Nanobody mutations against a HigA family antidote protein

The surface covered by the starting nanobody combined a loop near the target's N terminus with a helical face, where hydrophobic side chains lay among charged ones. The target was a HigA family addiction module antidote protein from Bacteroidota. However plausible, the structures and binding effects described here were computed, never measured.

Target sequence: MSKAKKTADEMIPGDLIHPGEILADELAARKMTQQALADEMQMSKSEISLLVNGHRNITPVLAVGLENVLGIDAEFWMNLQIRHDIDKVRKKMQNAIDKANISTDRKQKLKRLTA

Starting nanobody: EVQLVESGGGLVQAGDSLRLSCTASGRTRRIYQVAWFRQAPGKEREFVSVINVILRIIDYADSVRGRFSISADSAKNTVYLQMNSLKPEDTAVYYCAVSQTLRAPLRYNPDDYAHWGQGTQVTVSS

The predicted pose of the binder on its target:
Amino acid sequence: MSKAKKTADEMIPGDLIHPGEILADELAARKMTQQALADEMQMSKSEISLLVNGHRNITPVLAVGLENVLGIDAEFWMNLQIRHDIDKVRKKMQNAIDKANISTDRKQKLKRLTA
Amino acid sequence: EVQLVESGGGLVQAGDSLRLSCTASGRTRRIYQVAWFRQAPGKEREFVSVINVILRIIDYADSVRGRFSISADSAKNTVYLQMNSLKPEDTAVYYCAVSQTLRAPLRYNPDDYAHWGQGTQVTVSS
């Protein structure tokens, strides 16, 4: 069972969503195991587990494989990966601003410029 | 079971603005699309706007494009519909609906949506 039991109080998730979370949710909705996905994609279960757990990024090759097996467009998967990567950079920049020894007003100004 | 609560409706004059809110509660699987539909008396429910809350992509019905904007606030678990330059033709009950499937990035048909709010009345007088 994936972590797809997130409540509706997460209707709009926070920033950093790894594409693996979305994949886990979809597998749970289909009642499909990671082993079954691995078999269909001719990959090892450990490779699928790394993807689902967020330790492996979706590449174009993986995105096409997921499209073929799950019927969800490869571009959807690639857009999830791009959004995750950009959001990760933005979060890192905002954390650095929070740690800076500058006024709260300057911190808020810098956060608007880097958002 | 997910519950959706709309708010922000009311009676306004033509040219005015309103902001509708849709807040979700309860237990459910991850939500992918949140849409606004509306229904005027004696008419079928019609699409107004949709957001994919994961991909952050948006679309609008042609009749509201440029006047309405949809947005999401993750901190408040709320989707908004900002309605500007309101016309008497916008008078309707407005419904929030959610879809939990990934088969398409945006969903436009009321039948694509399994969970609906109770609706909020918007009335625009001349």

Each round mutated the parent, meaning the best design up to that point, and was compared with it.

1. The binder received serine in place of Thr28 in CDR1 and arginine in place of Leu102 in CDR3. Thr28 had touched target Ala8, and Leu102 had rested against target Glu26, Ile72 and Phe76. The variant ranked far lower and could not be placed reliably on the target. A charge in that largely hydrophobic patch may have been costly, although neither mutation was tested alone.

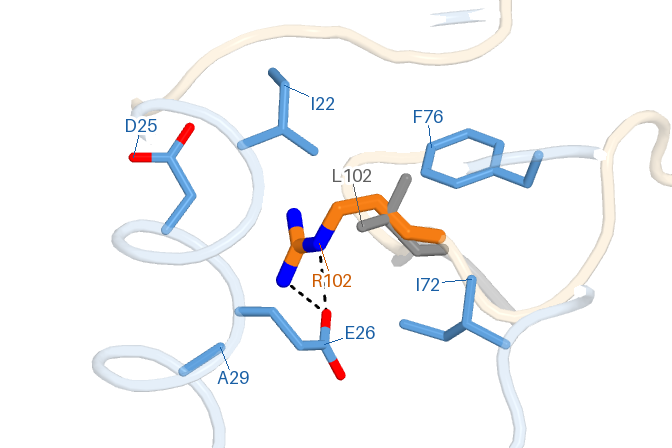
Arginine in place of binder Leu102 near target Glu26, Ile72 and Phe76, with the old side chain gray, the new one orange and target residues blue. Only one of the repeated predictions is pictured each time, with dashes for its possible hydrogen bonds; the text goes by what most predictions agree on, which may be fewer bonds.

2. Arginine went in place of Thr28 and leucine in place of Ile31, CDR1 residues that had met Ala8 and Met11 near the target's N terminus. The pair was predicted to bind more weakly. No dependable binding mode emerged, so contacts could not explain the loss.

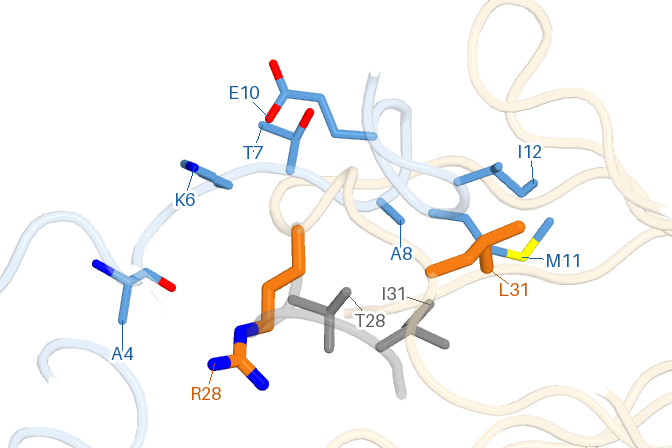
Arginine in place of binder Thr28 and leucine in place of Ile31, overlaid on the parent's pose near target Ala8 and Met11.

3. CDR3 took valine in place of Thr101 and asparagine in place of Pro105, neither of which had held a lasting contact with the target. This design ranked higher and became the parent. The new residues made no persistent contact either, so any benefit was presumably indirect, perhaps through the shape of the loop.

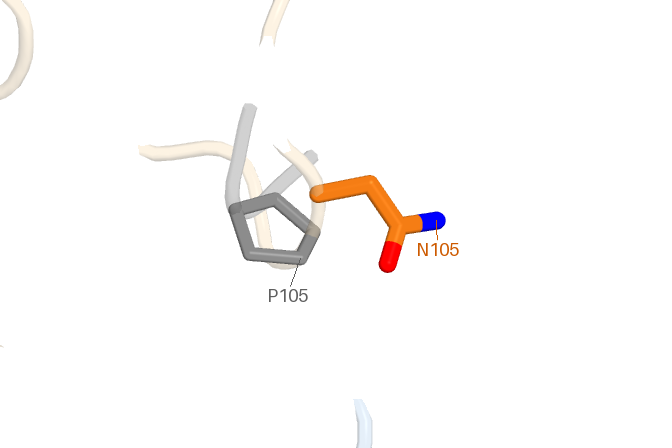
Asparagine in place of binder Pro105, with no target residue near enough to draw.

4. This round put tryptophan in place of Ile31 and isoleucine in place of Leu102. Ile31 had touched target Met11, while Leu102 had reached target Glu26, Ile72, Phe76 and Trp77. The mutations were predicted to destabilize the complex and were dropped. The binder shifted, Trp31 found no stable partner, and Ile102 kept the old contacts except Trp77. Either the bulky indole or the altered branching could have disturbed the fit.

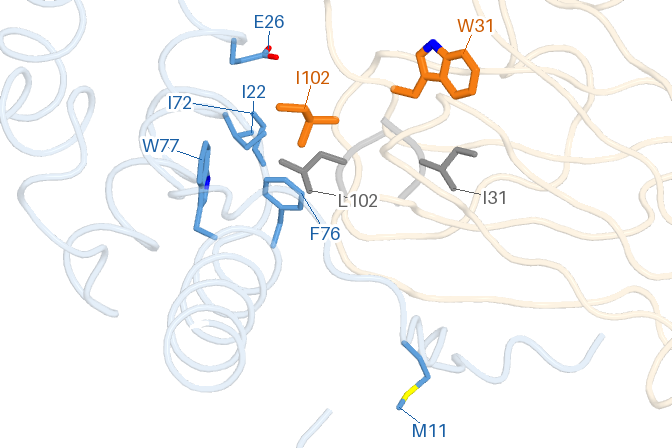
Isoleucine in place of binder Leu102 and tryptophan in place of Ile31, with target Met11, Ile72, Phe76 and Trp77.

5. In CDR1, serine went in place of Arg27 and glutamate in place of Arg30. Arg27 had only grazed target Asp9, whereas binder Arg30 had formed salt bridges with target Glu21 and Asp25 and lain against Ile22. The variant was predicted to bind far worse, and its placement was uncertain. Reversing a charge beside acidic residues seemed the likelier cause, though the serine may have contributed.

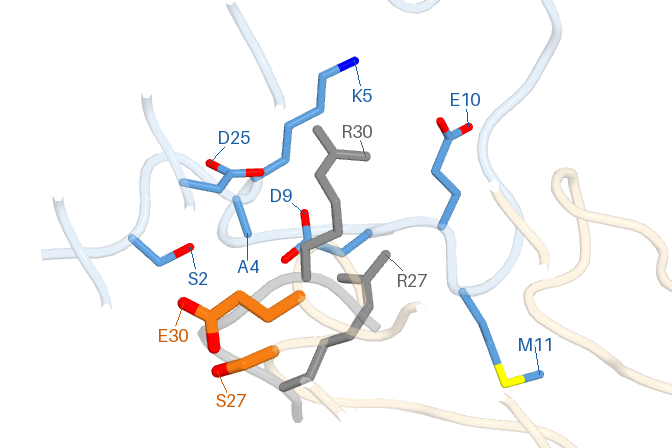
Glutamate in place of binder Arg30 and serine in place of Arg27, overlaid on the parent's pose with target Asp9 and Asp25.

6. Asparagine in place of Arg27 was paired with histidine in place of Leu102. The arginine had brushed target Asp9, and the leucine had sat among target Glu26, Ile72, Phe76 and Trp77. The combination was predicted to be severely damaging, and it gave no trustworthy pose. As in round 1, a polar side chain at binder position 102 may have suited the patch poorly, but again it came with another mutation.

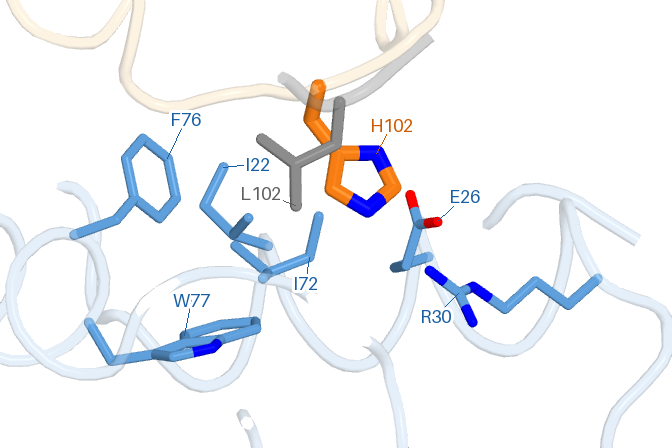
Histidine in place of binder Leu102, overlaid on the parent's pose near target Glu26, Ile72, Phe76 and Trp77.

7. CDR1 received phenylalanine in place of Arg29 and tryptophan in place of Val34, which had touched target Ala29 and Met11, respectively. The design ranked far below the parent and had no well-defined position on the target. Contacts offered no explanation, although crowding by the aromatic rings was conceivable.

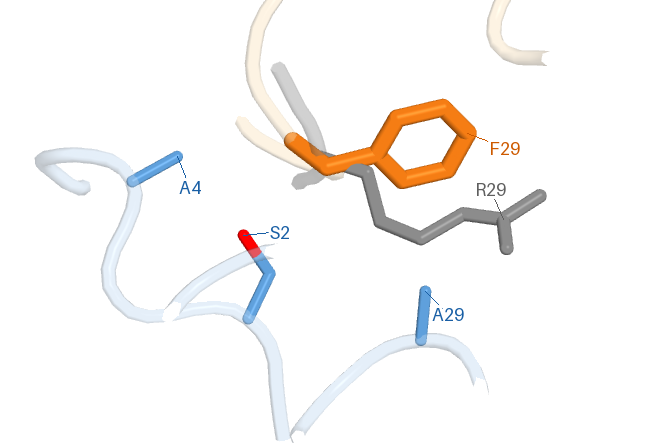
Phenylalanine in place of binder Arg29, overlaid on the parent's pose near target Ser2, Ala4 and Ala29.

8. In CDR2, aspartate went in place of Asn52 and glutamate in place of Arg56. Asn52 had lacked a regular partner, and Arg56 had pressed against target Arg83, bringing like charges together. The variant was predicted to bind more tightly, and both mutations were carried forward. Glu56 now formed a salt bridge with Arg83, Asp52 skimmed target Phe76, and binder Leu102 gained contact with target Ile22. Turning repulsion into attraction was a natural explanation, but the glutamate's share was not isolated.

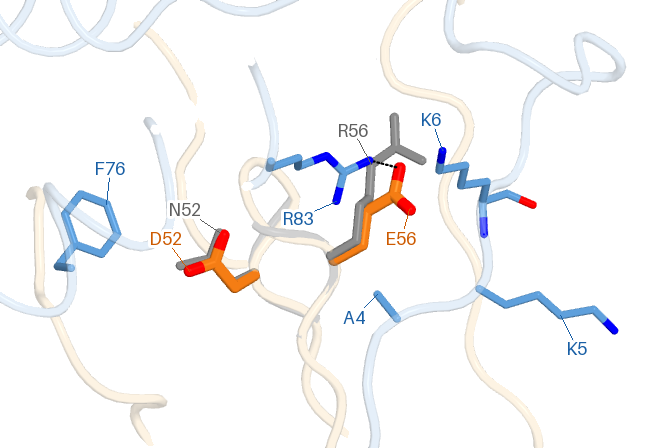
Glutamate in place of binder Arg56 and aspartate in place of Asn52 near target Phe76 and Arg83, with the old binder overlaid on the new pose.

9. The only mutation was asparagine in place of Tyr32, a CDR1 residue that had leaned on target Ile22. It was predicted to destabilize the complex greatly. Asn32 held no lasting contact, and the binder adopted a different pose. The short polar amide probably could not replace the ring's broad packing surface.

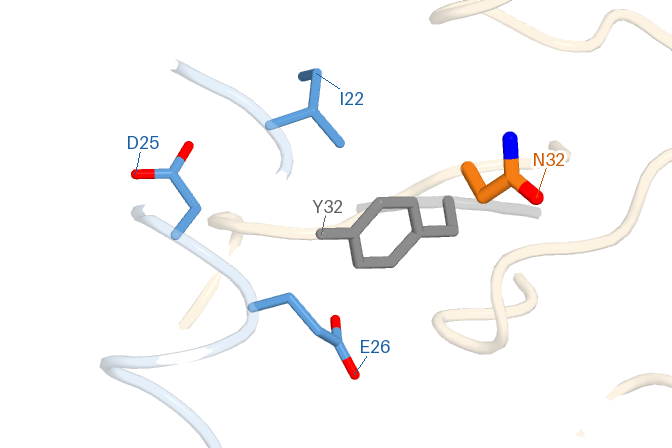
Asparagine in place of binder Tyr32, with target Ile22, Asp25 and Glu26.

10. CDR2 took tyrosine in place of Leu55, which had nestled against target Phe76, Asn79 and Leu80 and made a backbone hydrogen bond to Arg83. Predicted binding was much weaker. Tyr55 kept those contacts and added hydrogen bonds to the backbone of Phe76 and Leu80, but binder Glu56 lost its salt bridge to Arg83, and binder Ala104 parted from target Asp73. Accommodating the larger ring apparently cost more than the new bonds returned.

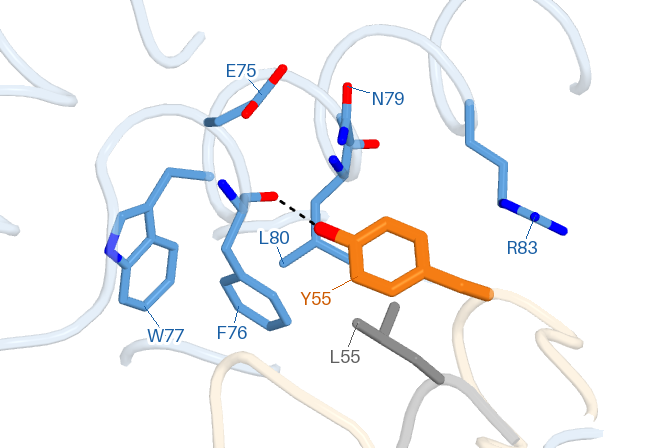
Tyrosine in place of binder Leu55, with target Phe76, Asn79, Leu80 and Arg83.

11. Proline went in place of Leu102, which in this parent had contacted target Ile22, Glu26, Ile72, Phe76 and Trp77. The mutation was predicted to be advantageous and was kept. In a different pose, Pro102 retained Glu26, Ile72 and Phe76 but no longer reached Ile22 or Trp77. Its contacts alone did not explain the gain; the compact nonpolar ring may have held CDR3 in a favorable shape.

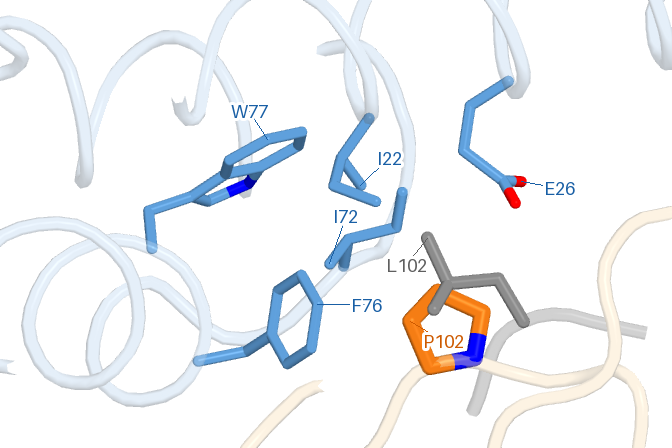
Proline in place of binder Leu102, with target Ile22, Glu26, Ile72, Phe76 and Trp77.

12. The binder received tyrosine in place of Ile58 in CDR2 and phenylalanine in place of Ala104 in CDR3. Ile58 had made no consistent contact, while Ala104 had touched target Glu75 and Phe76. The pair ranked lower than the parent. The pose shifted and Phe104 additionally reached target Asp73 and Asn79, while Tyr58 remained unengaged. A large hydrophobic ring may have suited these mostly polar neighbors poorly, though the tyrosine could not be excluded as a cause.

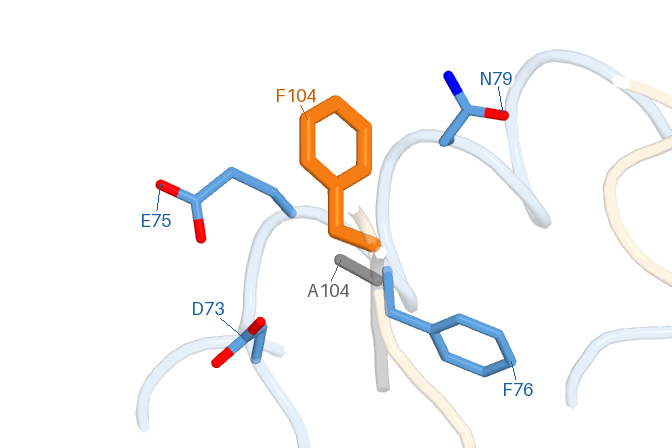
Phenylalanine in place of binder Ala104, with target Asp73, Glu75, Phe76 and Asn79.

13. Histidine was put in place of binder Arg30, which had lain against target Ile22 and formed a salt bridge with Asp25. The variant was predicted to bind far more weakly. His30 merely touched Asp25, and the binder shifted. Its Ile54 gained target Ile12, while its Arg29 moved away from target Arg30 and lost a salt bridge to Glu26. Histidine, shorter and mostly neutral, probably could not anchor CDR1 on this acidic stretch.

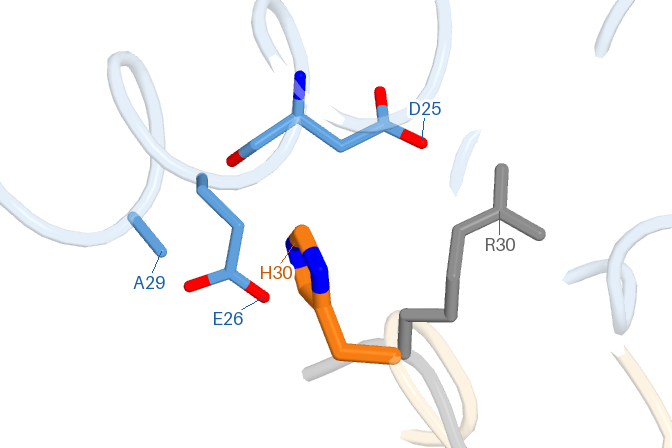
Histidine in place of binder Arg30 near target Asp25, Glu26 and Ala29, with the old binder overlaid on the new pose.

14. CDR1 took aspartate in place of Arg29 and glycine in place of Arg30. Binder Arg29 had paired with target Glu26, touched Ala29 and sat near the like charge of target Arg30; binder Arg30 had engaged target Ile22 and Asp25. The mutations were predicted to be highly damaging, and no reliable arrangement was found. Removing both salt bridges while adding negative charge near Glu26 was the probable reason.

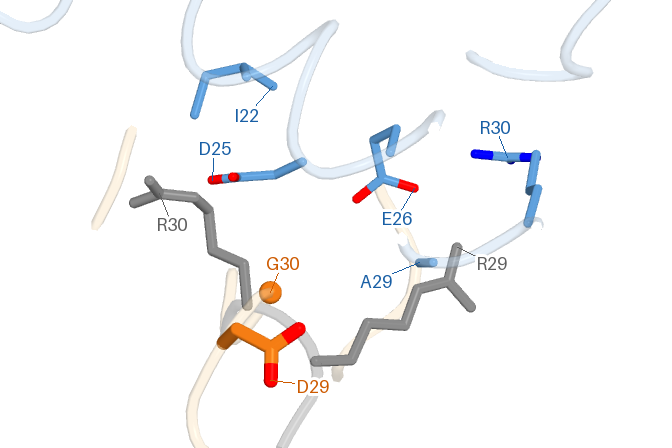
Aspartate in place of binder Arg29 and glycine in place of binder Arg30, overlaid on the parent's pose near target Ile22, Asp25 and Glu26.

15. Histidine went in place of Leu55, whose side chain had fitted against target Phe76, Asn79 and Leu80. The design ranked far lower. His55 kept those neighbors and added a hydrogen bond to the Phe76 backbone, but the binder sat in a different pose. Together with round 10, this suggested that the site preferred an aliphatic side chain to a ring bearing polar atoms.

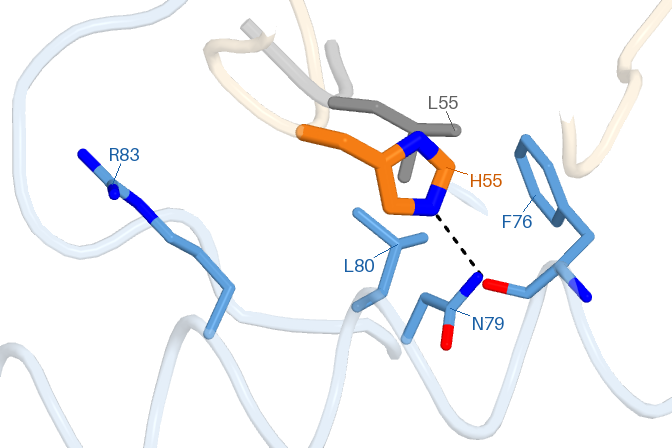
Histidine in place of binder Leu55, with target Phe76, Asn79, Leu80 and Arg83.

The best design came from round 11 and carried Asp52, Glu56, Val101, Pro102 and Asn105. It ranked far higher than the starting nanobody, and its interface was predicted with confidence.

Final nanobody: EVQLVESGGGLVQAGDSLRLSCTASGRTRRIYQVAWFRQAPGKEREFVSVIDVILEIIDYADSVRGRFSISADSAKNTVYLQMNSLKPEDTAVYYCAVSQVPRANLRYNPDDYAHWGQGTQVTVSS

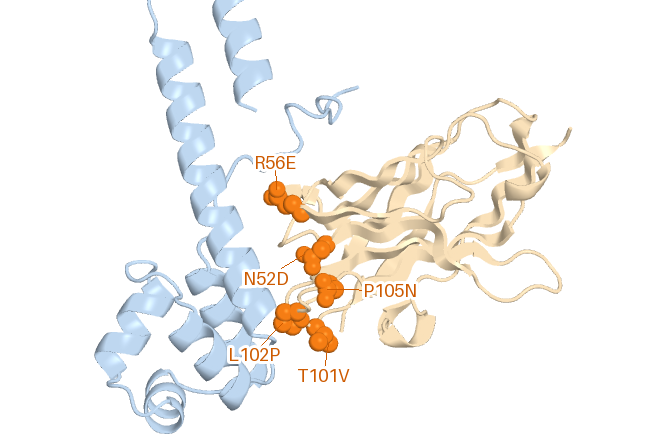
The whole final complex, with the target pale blue, the binder pale orange and side chains that differ from the start as orange spheres.

The predictions favored a binder that covered target Ile22, Ile72, Phe76 and Leu80 with nonpolar surface and matched the charges around them. On the binder, that meant the aromatic Tyr32, which finally also hydrogen-bonded to target Glu26, the aliphatic Leu55 and the compact Pro102, each supported by a single-mutation comparison. Binder Arg30 supplied a long, positive side chain for target Asp25, with similar support. Binder Arg29 facing target Glu26, an acidic residue at 56 facing target Arg83, and a small residue at 104 also appeared favorable, though only from paired mutations.

The predictions disfavored removing positive charge at binder position 30, shrinking Tyr32 to asparagine, and placing polar rings at 55. Less certainly, they disfavored charged or polar residues at 102 and bulky aromatics at 29, 31, 34 or 104. Extra contacts were a poor guide by themselves, since several variants gained hydrogen bonds or packing and still ranked lower.